Variants of a minibinder against a plasmid stabilization protein

Target, a plasmid stabilization protein from Campylobacterales: MKIEIEYLKKPHKFFAKNSHILTKAQSNQLIIKAIKKILLIEDINVDVKNLKGNLKDYYRVRQGKVRILFEFQNNTIIIKAIVNDIDFRGDVYK

Starting binder: NEEEAEEVLRRLYETIVSLRRALRQAEREGRGSRRLQRRIARLRRERDALIAELDRRFGLSFDEIVLLVFAIKAQQ

Predicted structure:
């Protein structure tokens, strides 16, 4: 019985450009910390929210300006996206 | 064996569900009664004992236990 953490294409692209901000290993640890908080196993100061309610657990974890979006499906934690909020500033100077 | 580990994991999940309910009750009561606080403390001790049992009997690391319980939660 084993649970995998799987990264989709967008997170792989994030790490290729931004590993100085967040590595895959740091992301794995942040996801596990978020789950510990969700399960009331530890009283951890981590910013995690369930975004979908009751159908499929879809979660956002935030650390600083980085947001990680994940869901759980088929015994796998699927990391769907990692985004950096600083990138929103590109269109401000039109 | 896996069947025995799964049974302990399911008991751990049930304890976590009970703990969540007790904590939500305490929030509604603005900290709750002494009886409710004793129940919360007992549930926390039971949770910790089950985690220790999974480590000792089956060699599961803390992170592995966390992920396995999350999988059980997701099936509900």

Every structure and every effect on binding described here is computed, not measured.

1. If A71G goes into the binder, is the predicted complex more or less stable? Much less stable. Binder Ala71, in helix 3, rests against target Ile3 and Phe72, whereas the glycine variant has no reliable placement on the target. Losing the methyl group probably leaves a gap and loosens the helix.

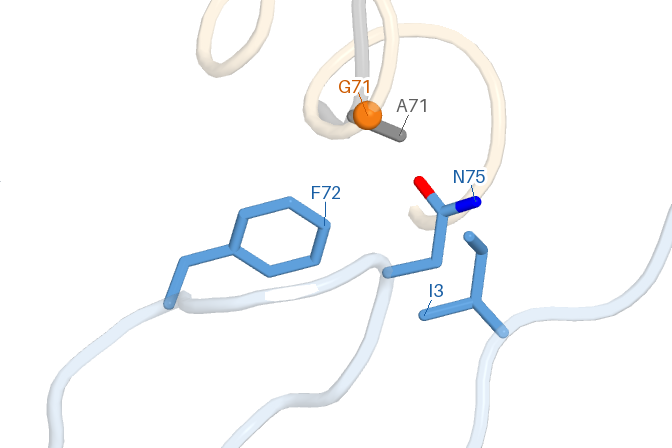
A71G on the earlier pose, with the old side chain gray, the new one orange, and target Ile3, Phe72 and Asn75 blue. Throughout, dashed lines are the polar contacts of just the one model drawn; some don't hold up in repeat predictions, and the text doesn't count them.

2. Is the I16T variant predicted to hold onto the target as well as before? No, far less well. Binder Ile16, in helix 1, lies against target Leu39 and Ile41; with threonine, no convincing complex emerges. A smaller, polar side chain seems a poor partner for these greasy residues.

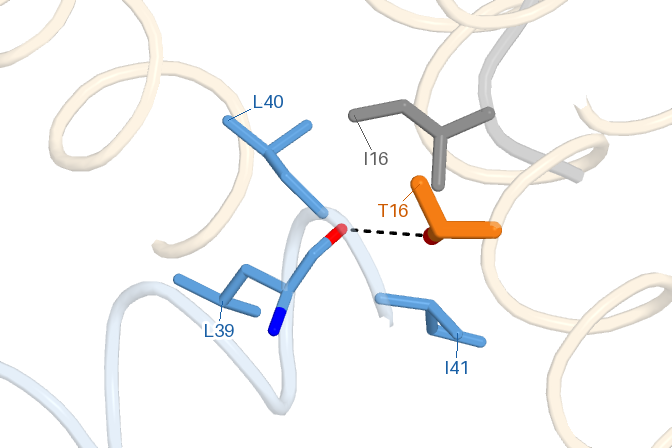
I16T beside target Leu39, Leu40 and Ile41.

3. What is the net effect of A71M on predicted binding? A loss. Methionine keeps alanine's contacts with target Ile3 and Phe72 and reaches target Asn75, but binder Ile16 leaves target Ile41 and binder Asp63 leaves target Ile32. The longer side chain may prop the surfaces apart.

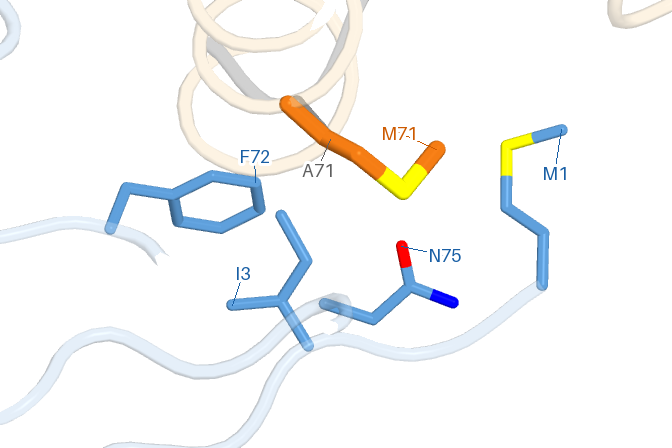
A71M beside target Met1, Ile3, Phe72 and Asn75.

4. Which is predicted to bind more tightly, the E7A+F62H+Q75N variant or the running best? The variant, which becomes the running best. In binder helix 3, Phe62 lay against target Lys36, Ile41 and Glu42; histidine keeps the Lys36 contact and hydrogen-bonds to Glu42. Binder Asn75 hydrogen-bonds to the target's own Asn75, where glutamine had no lasting partner. Binder position 7 stays clear of the target. The new polar pairings may explain the gain, though no swap is tested alone.

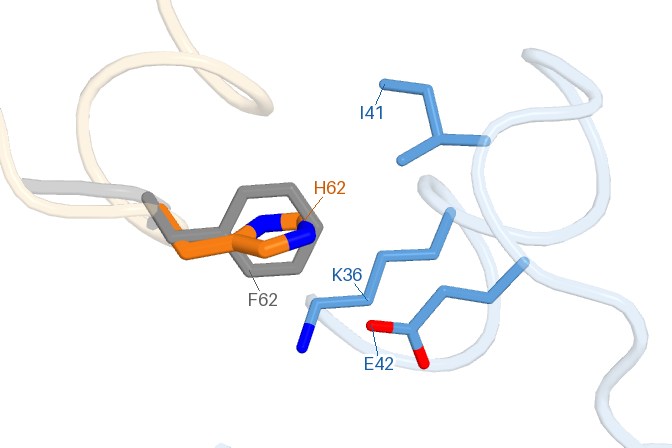
F62H beside target Lys36, Ile41 and Glu42.

5. Is the A71Y+K73R variant expected to bind worse? Yes, worse. Binder Tyr71 gives up target Ile3 and Phe72 and only grazes Thr76. Binder Arg73 keeps lysine's hydrogen bond to target Tyr59 but loses its salt bridge to Asp57. The binder shifts, moving its Ile16 from target Leu39 and Ile41 to Leu40. Crowding at position 71 would fit the methionine result, but arginine may contribute too.

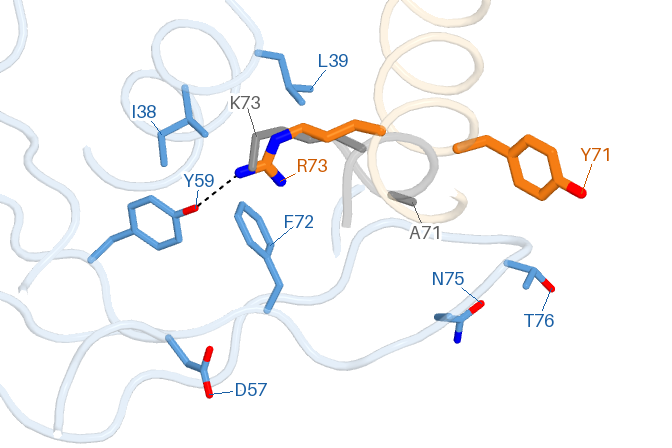
A71Y+K73R near target Asp57, Tyr59, Phe72 and Thr76.

6. After L23F+V69T+F70R, does the modelled binder bind more or less avidly? Far less avidly, with no dependable binding position. Binder Leu23 touched target Leu40, binder Val69 touched target Leu39, and binder Phe70 sat among target Ile35, Leu39, Tyr59, Phe70, Phe72 and Ile77. Burying arginine's charge in that hydrophobic pocket is a likely problem, although all three swaps disturb nonpolar contacts.

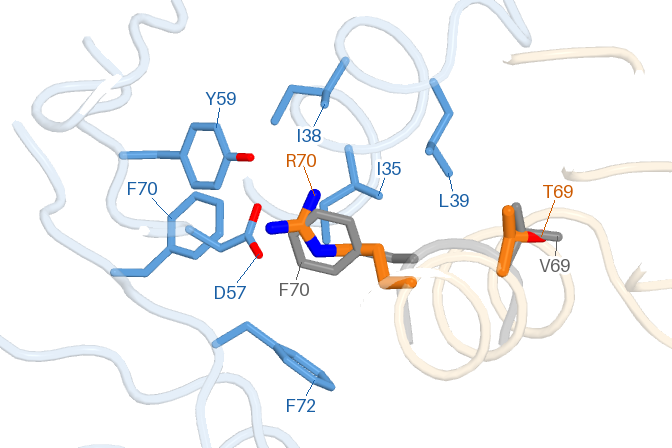
V69T+F70R on the earlier pose, near target Ile35, Leu39, Tyr59 and Phe72.

7. With L19K in the binder, is the predicted complex more or less stable? Much less stable. Binder Leu19, in helix 1, meets target Leu40, and the lysine variant finds no settled fit. A charged side chain probably spoils this leucine pairing, and may also disturb the binder's own helix packing.

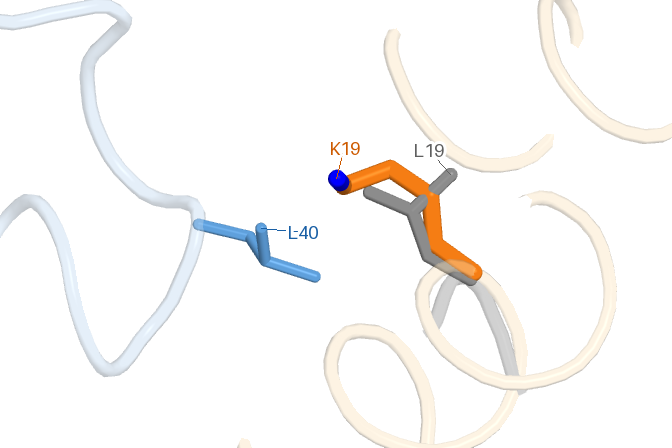
L19K on the earlier pose, beside target Leu40.

8. Is the A7R+E14R+E46R variant expected to hold on as well as before? No, far less well. None of these positions, in binder helices 1 and 2, steadily touches the target before or after. Yet the binder moves, and its Leu19 and Arg20 leave target Leu40. Direct contacts do not explain this; the added positive charge may suit the lysine-rich target poorly.

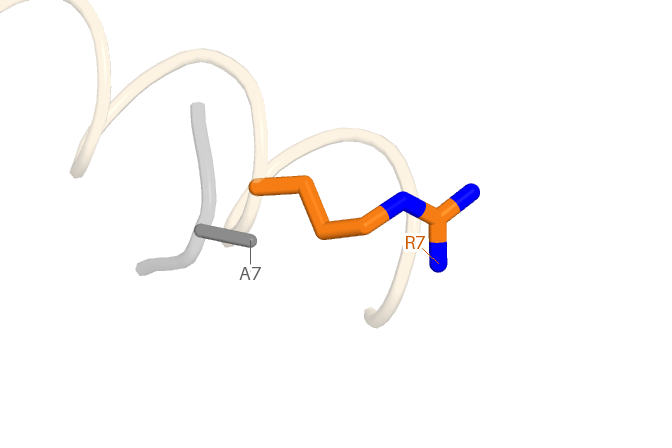
A7R, with no target residue close enough to draw.

9. What does H62F+F70Y+A71P do to predicted binding overall? It brings a large loss, and no credible complex forms. Binder position 62 reverts to a ring that cannot hydrogen-bond to target Glu42, Tyr70 brings a hydroxyl to the hydrophobic pocket, and Pro71 replaces the alanine facing target Ile3 and Phe72. Proline probably distorts helix 3, but the effects cannot be separated.

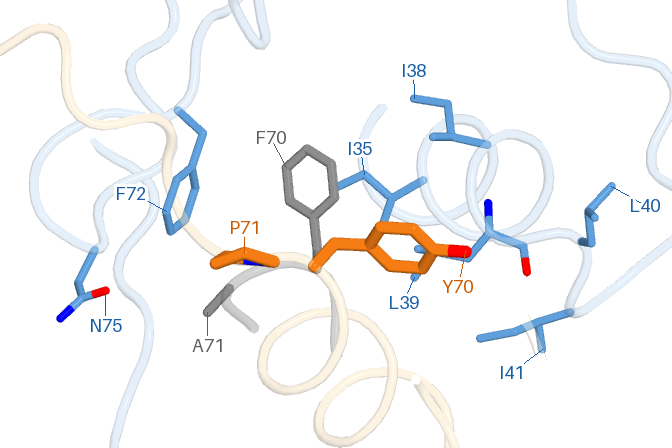
F70Y+A71P on the earlier pose, near target Ile35, Leu39, Phe72 and Asn75.

10. Between the E6Q+V66A variant and the running best, which is predicted to bind more tightly? The variant, so both swaps are kept. Binder Gln6, in helix 1, brushes target Met1, where glutamate had no steady contact. In helix 3, Val66 touched target Ile35, Lys36 and Ile41, while alanine touches only Lys36. The contacts do not readily explain the gain; perhaps alanine, which favors helices, lets helix 3 sit more comfortably.

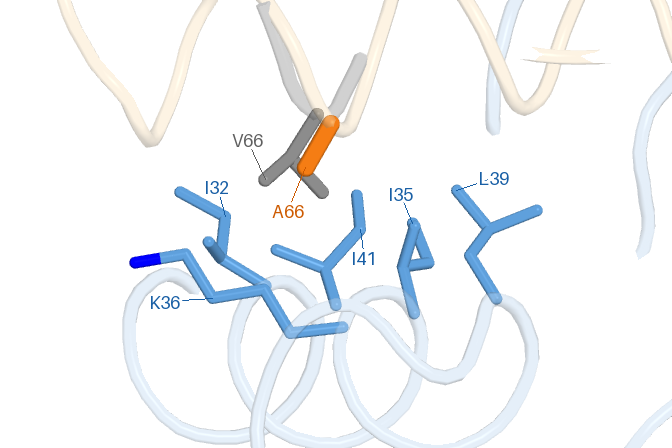
V66A beside target Ile35, Lys36 and Ile41.

11. Is the A5L+F70I variant predicted to bind worse? Yes, far worse. Binder Leu5 loses alanine's contact with target Met1. Binder Ile70 lies against target Leu39, Asn74 and Ile79 rather than in the pocket that held phenylalanine, and the whole binder shifts. A branched side chain may be unable to replace the flat ring, though Leu5 could share responsibility.

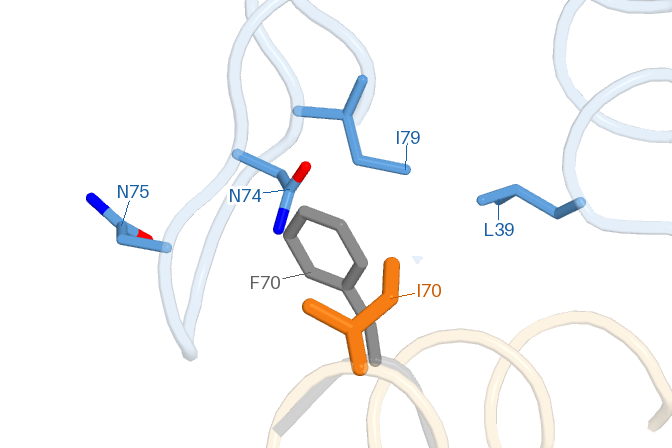
F70I near target Leu39, Asn74 and Ile79, with the old binder laid onto the new pose.

12. Following F70Y+K73E, is binding expected to be more or less avid? Far less avid, with no trustworthy placement. Binder Lys73 formed a salt bridge with target Asp57 and a hydrogen bond with Tyr59. Glutamate would put like charges together, while tyrosine again adds a polar group to the pocket. Either could be responsible.

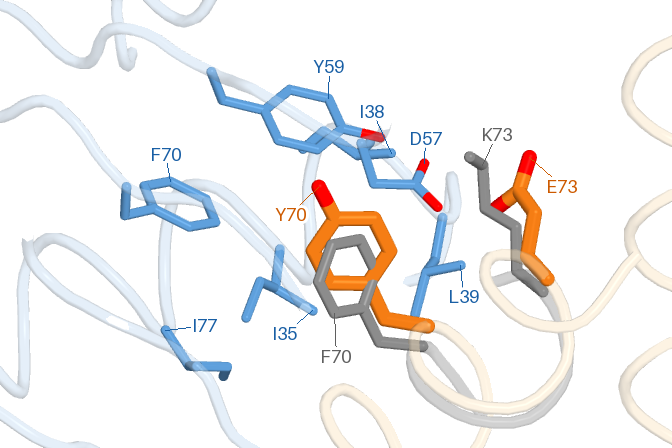
F70Y+K73E on the earlier pose, near target Ile35, Asp57, Tyr59 and Phe70.

13. If A74M goes into the binder, is the modelled complex more or less stable? More stable, and this variant becomes the running best. Near the end of helix 3, alanine reached only target Phe72; methionine covers Tyr59 as well. Binder Gln6 also settles against target Met1. Binder Lys73 loses its bonds to target Asp57 and Tyr59, which suggests that a flexible nonpolar chain across both rings more than repays them.

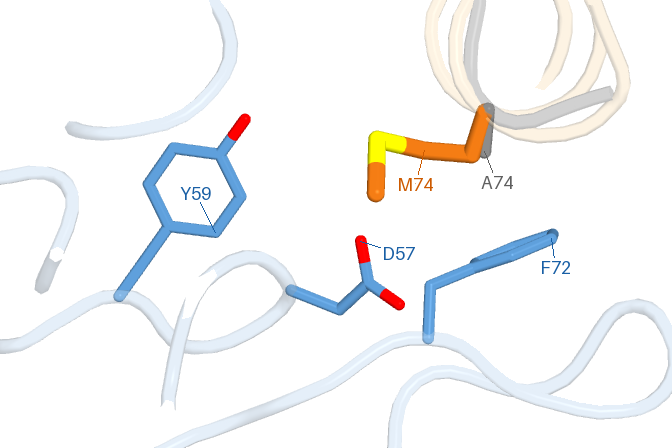
A74M beside target Asp57, Tyr59 and Phe72.

14. Is the D63E+L68I+K73S variant predicted to hold on as well as before? No, less well. In binder helix 3, Glu63 still touches target Ile32 but lacks aspartate's salt bridge to Lys36. Binder Ile68 merely skims target Met1 and Ile3, where leucine sat firmly against Met1. Binder Ser73 hardly reaches target Leu39, whereas lysine now lay along both Ile38 and Leu39. These small losses probably add up.

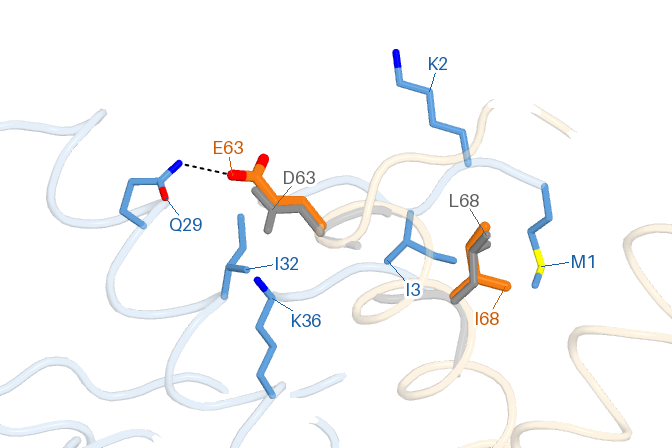
D63E+L68I near target Met1, Ile3, Ile32 and Lys36.

15. What is the net predicted effect of E2F on binding? A large loss. Binder Glu2, at the start of helix 1, lies against target Met1, but phenylalanine finds no lasting partner. The binder shifts, and its Gln6, Ile16 and Asp63 leave target Met1, Leu39 and Ile32, respectively. One lost contact hardly explains so much; removing negative charge may also matter.

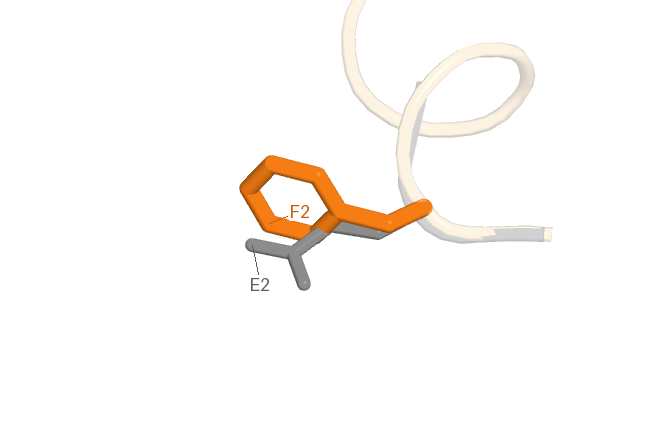
E2F, with the old binder laid onto the new pose and no target residue close enough to draw.

16. Which is expected to bind more tightly, the I16V+D63V+M74F variant or the running best? The running best, by a wide margin; the variant has no reliable placement. Binder Val16 offers less reach toward target Leu39, Val63 cannot form a salt bridge with target Lys36, and Phe74 puts a rigid ring where methionine lay across target Tyr59 and Phe72. Any of these may contribute.

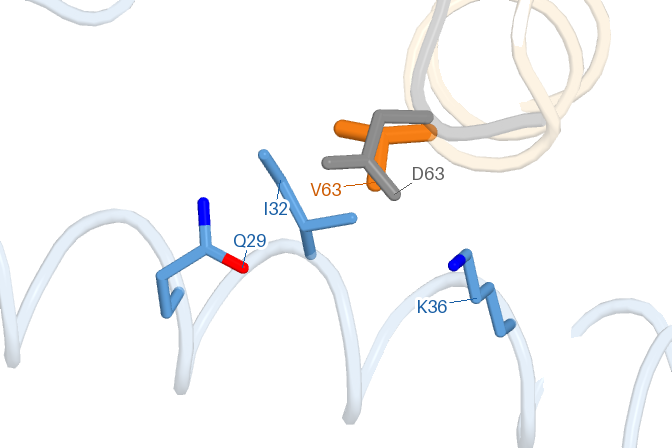
D63V on the earlier pose, near target Gln29, Ile32 and Lys36.

17. Is the I16P+F70Y variant predicted to bind worse? Yes, far worse, with no convincing complex. Proline probably disrupts binder helix 1 where isoleucine met target Leu39, and tyrosine alters the ring that filled the pocket. Every variant carrying F70Y has fared very poorly, but always alongside another suspect swap, so the hydroxyl's own cost remains uncertain.

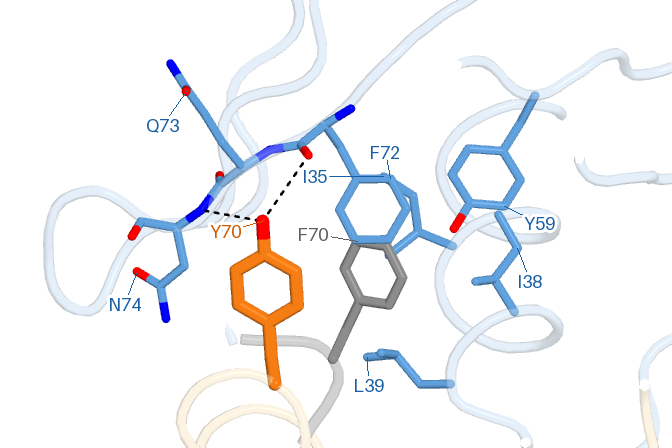
F70Y near target Ile35, Ile38, Tyr59 and Phe72.

18. After R47K+A66V, is modelled binding more or less avid? Far less avid. Binder Arg47, in helix 2, hydrogen-bonds to the backbone of target Leu40; lysine instead leans on target Ile41. Binder Val66 keeps the contact with target Lys36 and regains Ile35. The lost hydrogen bond may matter, and the result also fits a preference for alanine at position 66, without isolating either.

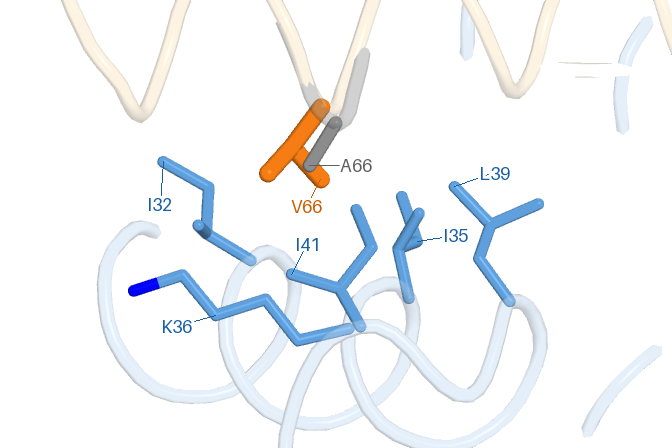
A66V beside target Ile32, Ile35 and Lys36.

19. With E2V+R20L+L23F, is the predicted complex more or less stable? Much less stable, and no settled fit is found. Binder Arg20 lay against target Leu40 and hydrogen-bonded to the backbone of Ile38, a bond leucine's side chain cannot make. Valine replaces the binder glutamate that touched target Met1, and phenylalanine adds bulk where binder Leu23 just reached target Leu40. Their separate costs are unknown.

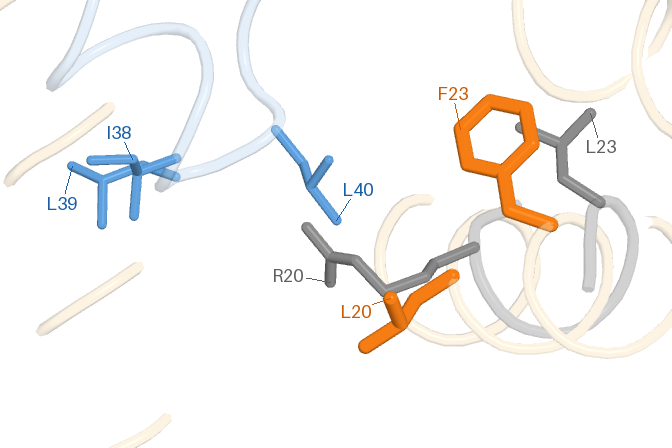
R20L+L23F near target Ile38, Leu39 and Leu40.

The best design overall is the variant from trial 13, carrying E6Q+E7A+F62H+V66A+A74M+Q75N. Its interface is modelled with confidence, and it is predicted to bind far better than the starting binder.

Final binder: NEEEAQAVLRRLYETIVSLRRALRQAEREGRGSRRLQRRIARLRRERDALIAELDRRFGLSHDEIALLVFAIKMNQ

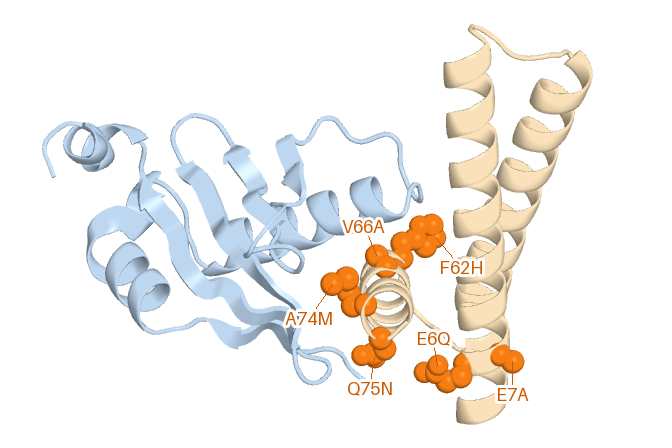
The final complex, with the target pale blue, the binder pale orange and the side chains that differ from the start as orange spheres.

For this target, the predictions favor a nonpolar face on binder helix 3: phenylalanine at 70 in the pocket formed by target Ile35, Ile38, Tyr59, Phe70, Phe72 and Ile77, alanine at 71 against target Ile3 and Phe72, and methionine at 74 across target Tyr59 and Phe72. From helix 1, they favor hydrophobic Ile16 and Leu19 against target Leu39 and Leu40, with Glu2 beside target Met1.

The favored polar contacts, inferred from combined swaps, run from binder Arg20 and Arg47 to the backbone of target Ile38 and Leu40, from binder Asp63 to target Lys36, and between the two Asn75 residues. Binder Gln6, His62 and Ala66 also arrive in improved variants, though none is tested alone and His62 has no steady contact in the final model.

The predictions argue against glycine or bulky residues at binder position 71, threonine at 16, lysine at 19 and phenylalanine at 2. With less certainty, they discourage replacing binder Phe70, putting proline within the helices, and adding several positive charges, even away from the interface.